# A helical minibinder against a flavin reductase-like protein

The starting design is a 93-residue minibinder that lays its first helix across the target, with some help from its second. The target is a flavin reductase-like domain-containing protein from Bacteroidota, possibly a single domain of it.

Target sequence: MVNIKSEQIYQLEKNYRISLINSLIGYRSLNLLGTTSNDGISNLCIISSTFHLGANPPLIGLVIRPEREHNDTLRNIKATGQYTLNNILPEWYMQAHQTSASYPSGVSEFDSCGFHKQYVKDFKAPFVEESNVRIGLELREVIDLDINGTTIVIGEIVHIITEDTLIAEDGTIDHSKAKTITVAGLDTYFLPHPIGQLAYAKPGIEPHLKQNDTKANV

Starting binder: SEEQEKYRNLFLFRMSAQQLKVAAKKLLSPEKFEENYKKAREAHDSVKVEGTKEEIFAKFQEMLKIFGLKVEGLSFDSFFDAGFPFSLSFSLA

This is the structural model for those sequences.
Amino acid sequence: MVNIKSEQIYQLEKNYRISLINSLIGYRSLNLLGTTSNDGISNLCIISSTFHLGANPPLIGLVIRPEREHNDTLRNIKATGQYTLNNILPEWYMQAHQTSASYPSGVSEFDSCGFHKQYVKDFKAPFVEESNVRIGLELREVIDLDINGTTIVIGEIVHIITEDTLIAEDGTIDHSKAKTITVAGLDTYFLPHPIGQLAYAKPGIEPHLKQNDTKANV
Amino acid sequence: SEEQEKYRNLFLFRMSAQQLKVAAKKLLSPEKFEENYKKAREAHDSVKVEGTKEEIFAKFQEMLKIFGLKVEGLSFDSFFDAGFPFSLSFSLA
């Protein structure tokens, strides 16, 4: 059992510190982030910084680092106000990983990493056709952080494109059936298995499986 | 591991198949490309992680035939080299 304090963290070797800090929060939400320029040049990059921000309005946040100049992602989001988040499947996780490489400006990662674009009417940003849970977002807020120069992007969900068999009776997306993968740190990919779905927790009531609670809703 | 080799084989296939599609769109008329695209896409989508190298290579050759293209230096061994999808040269067969 160790306790690594702030001063010791700053004294760690750079690559060791990066690996330690990026892996601490555990399994992350993982998506391919699809964007386009006003001139129709698409971009795609893997992103593990997405977070839930509410169901009404339906909001998702994400973090973009300033050192990603070559992929033009933040510029495209600001210019068009539209972008996509697309789940990643095991069969092509290596292609998804490759989207993090430093491609030149004007080179689409869709082409370079072997992904097919899906467009929907009146929505500029491409979805990833290979994904089975696709989210279309419209930009709502951009928050620049002084402490480290990162940018928080907040979008409202305006499209949910998925197979109806992936939406459970209670509205939950069945990511196990979808085979959605996740990541820890920057480079370690997992196909999670659910251990259980519990009914809403209440004081003084024993936790139980949600399916056993179905009759209680009569 | 054997599991990681299967994912690597699929990566090499999908990357090479995309470069083939890009080349086909460039080398063929729009009409010829669209005529063959659906069949080429079905061949592409039929390749699963469980596929053998022989099955995967055969599907890539099928896609070449569908578009009437060839690749300089294509062989079973070269197809599975790490650099293959990054140095492809396509021409009309």
């Amino acid at each position: 059992m160790v306790n690594i304090k702030s001063e010791q963290i700053y004294q760690l070797e750079k690559n060791y510190r990066i690996s330690l800090i990026n892996s601490l929060i555990g399994y992350r939400s993982l998506n391919l982030l699809g964007t386009t320029s006003n001139d129709g040049i698409s971009n795609l990059c893997i992103i593990s910084s997405t977070f839930h921000l509410g169901a009404n309005p339906p909001l998702i946040g994400l973090v973009i680092r300033p050192e990603r100049e070559h992929n033009d992602t933040l510029r495209n989001i600001k210019a068009t106000g539209q972008y996509t988040l697309n789940n990643i499947l095991p069969e092509w996780y290596m292609q998804a990983h490759q989207t993090s490489a430093s491609y030149p400006s004007g080179v689409s990662e869709f082409d370079s990493c072997g992904f097919h674009k899906q467009y929907v009417k009146d929505f500029k940003a491409p979805f990833v056709e290979e994904s089975n849970v696709r989210i279309g977002l419209e930009l709502r807020e951009v928050i620049d952080l002084d402490i480290n120069g990162t940018t928080i992007v907040i979008g409202e969900i305006v499209h949910i494109i998925t197979e109806d068999t992936l939406i459970a009776e209670d509205g939950t997306i069945d990511h196990s059936k979808a085979k959605t993968i996740t990541v820890a740190g920057l480079d370690t990919y997992f196909l999670p298995h659910p251990i259980g779905q519990l009914a809403y927790a209440k004081p003084g009531i024993e936790p139980h499986l949600k399916q056993n609670d179905t009759k209680a809703n009569v | 591991s054997e599991e990681q080799e299967k994912y690597r084989n699929l990566f090499l296939f999908r990357m090479s198949a995309q470069q083939l599609k890009v080349a086909a769109k460039k080398l063929l008329s729009p009409e010829k490309f669209e005529e063959n695209y659906k069949k080429a896409r079905e061949a592409h989508d039929s390749v699963k992680v469980e596929g053998t190298k022989e099955e995967i290579f055969a599907k890539f050759q099928e896609m070449l035939k569908i578009f009437g293209l060839k690749v300089e230096g294509l062989s079973f061994d070269s197809f599975f080299d790490a650099g293959f999808p990054f140095s492809l040269s396509f021409s009309l067969a």

Every structure and outcome here comes from computation, and none has been measured.

Early in helix 1, binder Gln4, Tyr7, Leu10, Phe11 and Arg14 cover the target's Pro90 to Gln95, a loop running into a helix. Binder Met15 bridges target Gln95 and Cys113, while binder Gln18, Gln19 and Lys21 meet the stretch from Asp111 to His116. From helix 2, Arg41 reaches target His116 and Glu129.

All replacements are in the binder. Each variant is built on the reference, the best design so far, and compared with it.

## The edge by target His116 and Asp111

The replacement p.Lys21Tyr is predicted to be severely damaging. Binder Lys21 lies against target His116 and hydrogen-bonds to it, whereas the tyrosine variant cannot be placed on the target with confidence. A bulky, rigid ring may be unable to reproduce what a flexible polar chain does here. Lys21 stays.

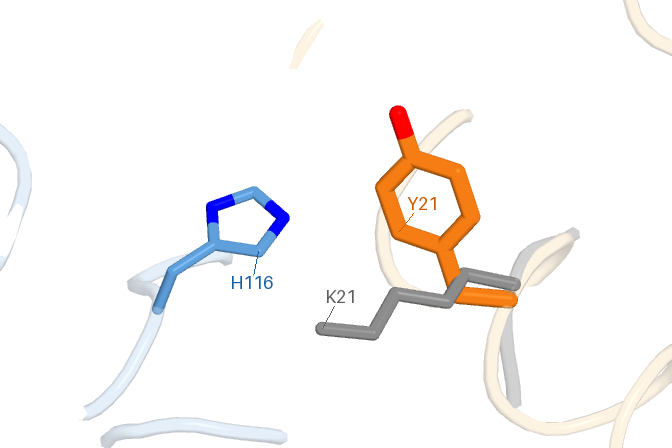
The replacement p.Lys21Tyr beside target His116, with the variant laid onto the earlier pose, the old side chain in gray, the new one in orange and target residues in blue. These views use one predicted model apiece and draw its polar contacts as dashes; some don't hold up in repeat predictions, and the text doesn't count them.

With p.Val22Leu, p.Pro85Asp and p.Ser87Asp together, the modelled interaction gets stronger. Val22 in helix 1 has no consistent partner, but the longer leucine reaches target Asp111. Binder loop positions 85 and 87 make no lasting target contact before or after. The added packing is a plausible cause, though no replacement can be credited separately. All three enter the reference.

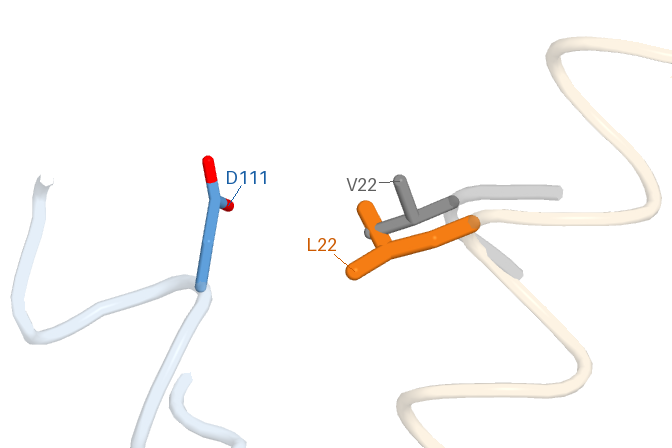
Binder p.Val22Leu next to target Asp111.

The variant p.Lys21Glu is predicted to be highly advantageous and becomes the reference. Glutamate keeps both the packing and the hydrogen bond with target His116. Meanwhile, binder Gln18 gains hydrogen bonds to His116 and to the backbone of target Phe110 and Phe115. A carboxylate may complement the histidine better than an amine does, letting the neighbouring turn of helix settle against the target.

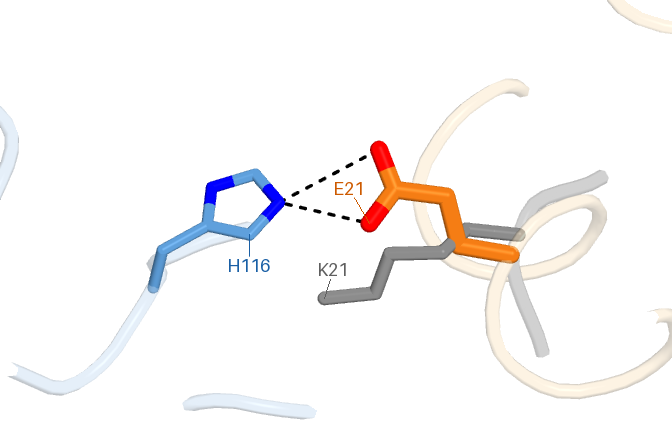
Binder p.Lys21Glu next to target His116.

## Helix 1 along target Met94 and Cys113

The replacement p.Phe11Tyr is predicted to be tolerated, with no appreciable change. Either ring rests on target Met94 and Gln95, and the added hydroxyl finds no new partner. The shared ring probably does the work, and the reference keeps Phe11.

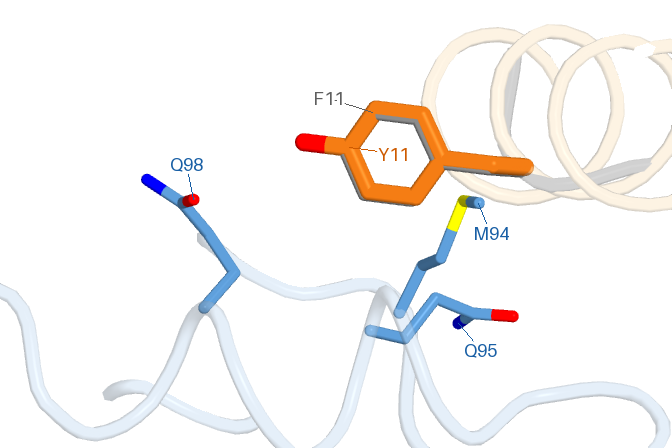
Binder p.Phe11Tyr with target Met94, Gln95 and Gln98.

One turn along, p.Met15Tyr makes the modelled interaction much weaker. In the reference, Met15 sits against target Cys113; with tyrosine, no reliable binding arrangement emerges. Methionine is slim and bends to fit, so a plausible reading is that this spot cannot house a broad ring. Met15 is retained.

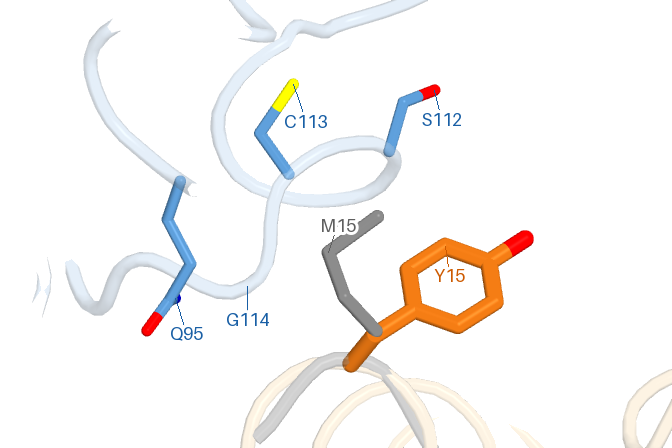
Binder p.Met15Tyr, laid onto the earlier pose, with target Gln95, Ser112, Cys113 and Gly114.

For p.Arg8Trp, the modelled interaction is essentially unchanged. Arginine only grazes target Met94, and tryptophan does no more. This helix 1 position seems too peripheral for extra hydrophobic surface to pay, and Arg8 remains.

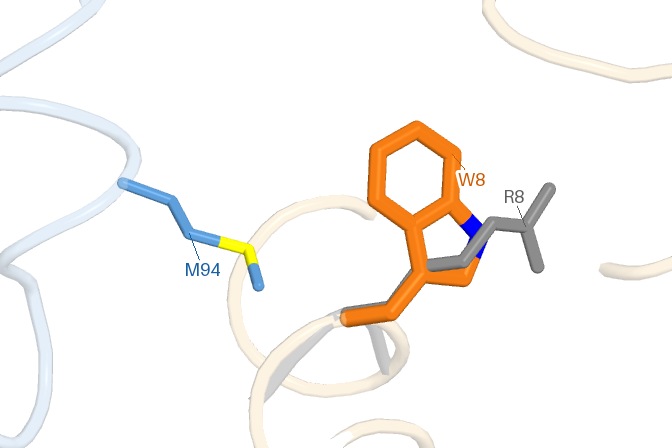
Binder p.Arg8Trp near target Met94.

Combining p.Tyr7Trp, p.Met15Leu and p.Phe84Ser is predicted to be very damaging, and the binder adopts a different pose. Tyr7 lies on target Pro90, Glu91, Tyr93 and Met94, whereas Trp7 meets Glu91, Trp92 and Glu130. Leu15 keeps target Cys113 and adds Ser112. In the binder's loop, Phe84 touches target Gln98, a contact that the small serine gives up. New contacts evidently need not mean a better fit, but the blame cannot be assigned to any one replacement. None is kept.

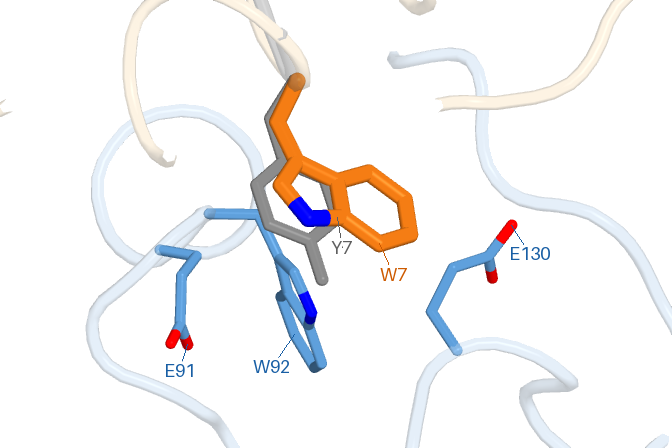
Binder p.Tyr7Trp with target Glu91, Trp92 and Glu130, the old binder laid onto the new pose.

## The target's Gly114 loop, Glu129 and the binder's loop

When p.Phe11Ser, p.Gln18Ile and p.Arg41Tyr are made together, the modelled interaction gets far weaker, and the binder's position becomes uncertain. Serine removes the ring that covers target Met94 and Gln95. Isoleucine lacks the amide with which Gln18 bonds to His116 and the backbone of Phe110 and Phe115. Tyrosine lacks the charge that pairs Arg41 with target Glu129. Any of these losses could matter, and the reference stands.

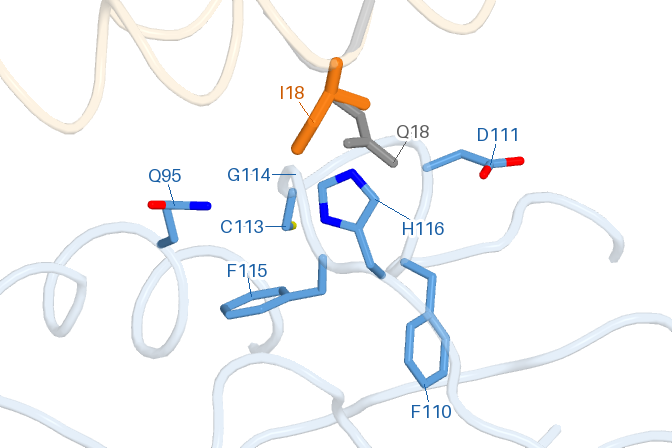
Binder p.Gln18Ile, laid onto the earlier pose, with target residues including Phe110, Asp111, Gly114, Phe115 and His116.

The loop replacement p.Asp85Phe is predicted to be heavily damaging. Binder Asp85 has no regular contact with the target, yet the phenylalanine variant yields no dependable complex. The contacts do not explain this, although an effect on the binder's own loop is conceivable. Asp85 stays.

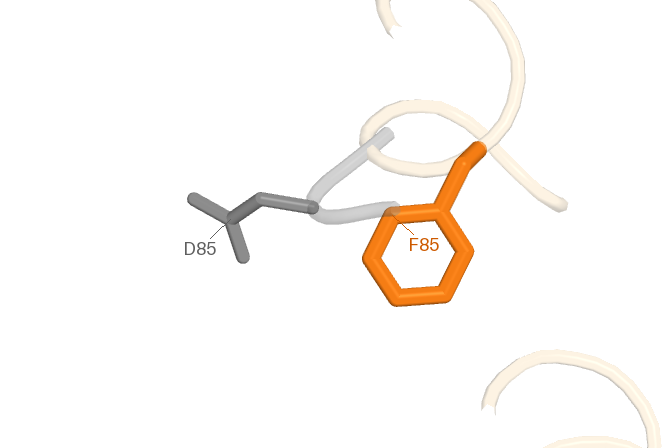
Binder p.Asp85Phe, laid onto the earlier pose, with no target residue close enough to be drawn.

With p.Gln18Lys, the modelled interaction gets stronger, and this variant takes over as the reference. Like glutamine, lysine lies along target Asp111 and Gly114 and hydrogen-bonds to the backbone of Phe115, but the bonds to Phe110 and His116 go. Its positive charge may suit the backbone carbonyls and acidic Asp111 nearby, though no salt bridge is modelled. The quality of polar contacts can apparently outweigh their number.

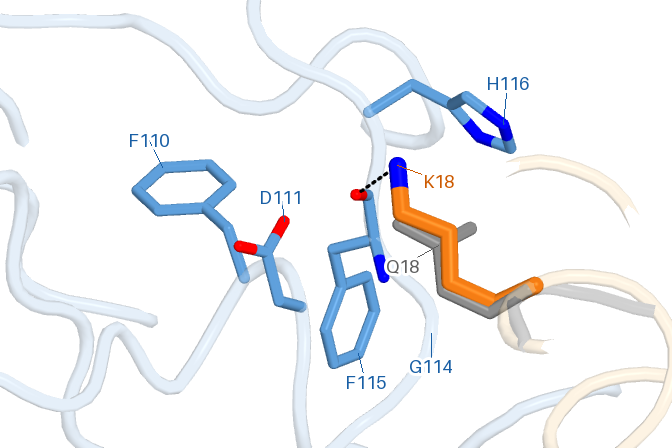
Binder p.Gln18Lys with target Phe110, Asp111, Gly114, Phe115 and His116.

At the same position, p.Lys18Asn is predicted to be strongly damaging. Asparagine still touches target Gly114, but it bonds to the backbone of Asp111 instead of Phe115. Elsewhere, binder Gln19 loses its bond to that Asp111 backbone, Leu22 leaves Asp111, and Tyr7 leaves target Glu91. Binder Arg14 gains a hydrogen bond to target Gln95 and Glu21 gains packing against His116, without making up the difference. Shorter than glutamine or lysine, asparagine probably cannot reach Phe115, and contacts shift along the helix. Lys18 is kept.

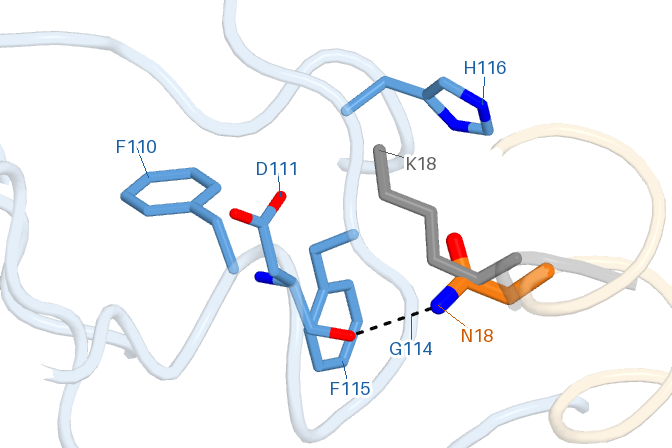
Binder p.Lys18Asn with target Phe110, Asp111, Gly114, Phe115 and His116.

In helix 2, p.Arg41Phe leaves the modelled interaction much weaker. Arg41 leans on target His116 and forms a salt bridge with Glu129; with phenylalanine, the prediction settles on no trustworthy pose. A ring offers packing surface but nothing to a carboxylate, which suggests that the charge pair matters. This also fits the earlier variant containing Tyr41. The reference retains arginine.

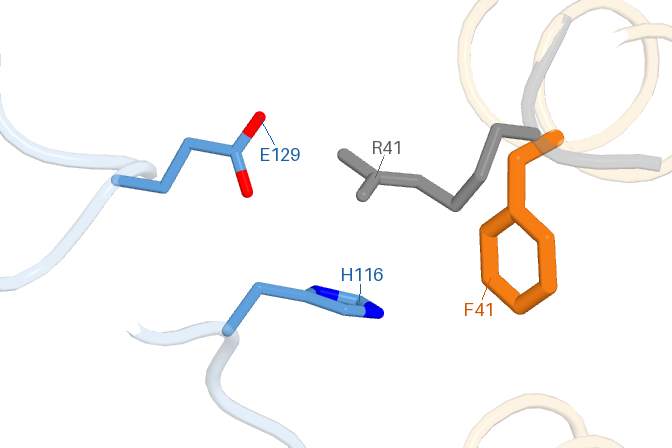
Binder p.Arg41Phe, laid onto the earlier pose, with target His116 and Glu129.

## The patch at target Tyr93 and Met94

Near the start of helix 1, p.Gln4Met is predicted to be tolerated, bringing no real gain or loss. Glutamine's hydrogen bond to target Tyr93 gives way to methionine packing against Met94, and binder Tyr7 loses touch with target Glu91. The polar and nonpolar arrangements appear roughly equivalent, so Gln4 stays.

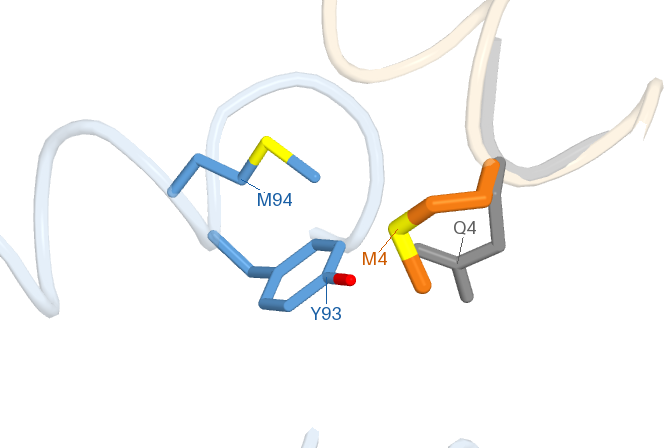
Binder p.Gln4Met with target Tyr93 and Met94.

Under p.Phe11Arg, the modelled interaction weakens sharply. The ring's seat on target Met94 and Gln95 has no counterpart in this variant, which finds no convincing placement. A charged, flexible side chain is probably a poor cover for the methionine, a reading consistent with the earlier variant containing Ser11. Phe11 remains.

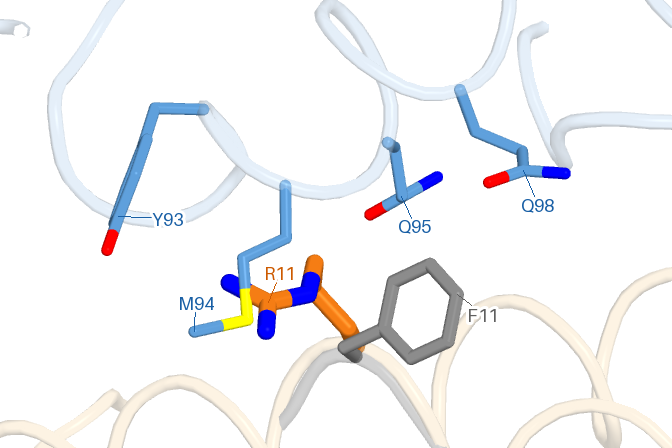
Binder p.Phe11Arg, laid onto the earlier pose, with target Tyr93, Met94, Gln95 and Gln98.

Made again, now on the reference carrying Lys18, p.Phe11Tyr is predicted to be tolerated with little difference. Tyrosine once more preserves phenylalanine's contacts with target Met94 and Gln95, supporting the idea that an aromatic ring is what counts. The reference is unchanged.

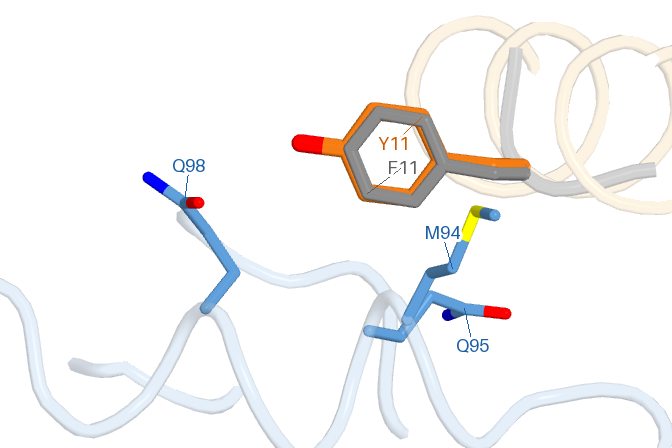
Binder p.Phe11Tyr with target Met94, Gln95 and Gln98.

## The interface as a whole

The best design carries p.Gln18Lys, p.Lys21Glu, p.Val22Leu, p.Pro85Asp and p.Ser87Asp. Its modelled interaction is far stronger than that of the starting design, and its interface is predicted with confidence.

Final binder: SEEQEKYRNLFLFRMSAKQLELAAKKLLSPEKFEENYKKAREAHDSVKVEGTKEEIFAKFQEMLKIFGLKVEGLSFDSFFDAGFDFDLSFSLA

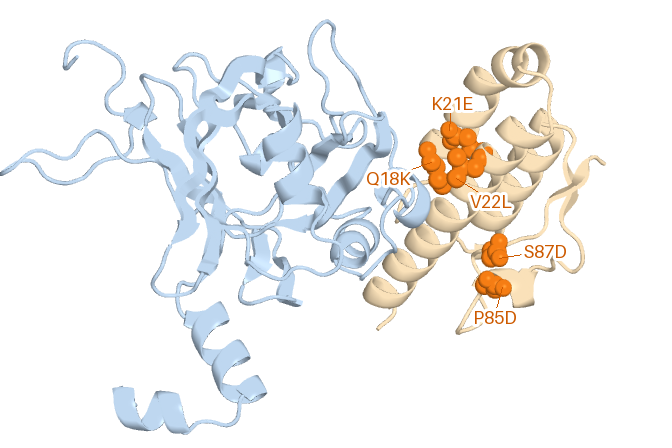
The final complex, with the target in pale blue, the binder in pale orange and side chains that differ from the start as orange spheres.

Over target Glu91 to Gln95, the predictions favor an aromatic ring at binder position 11, either phenylalanine or tyrosine, flanked by the retained Tyr7, Leu10 and Arg14. Against target Cys113, they favor slender methionine at position 15. Positions 4 and 8 appear more permissive.

From target Asp111 to Glu129, they favor polar side chains with reach: lysine at binder position 18 for the Phe115 backbone, glutamate at 21 for His116, and arginine at 41 for Glu129. Binder Gln19 and Leu22 complete the contact with Asp111, although leucine's predicted benefit is seen only together with Asp85 and Asp87.

The predictions argue against aromatic rings at binder positions 15, 21 and 41, arginine at 11, and a short side chain such as asparagine at 18. They also disfavor phenylalanine at 85, even though that loop position makes no lasting contact with the target.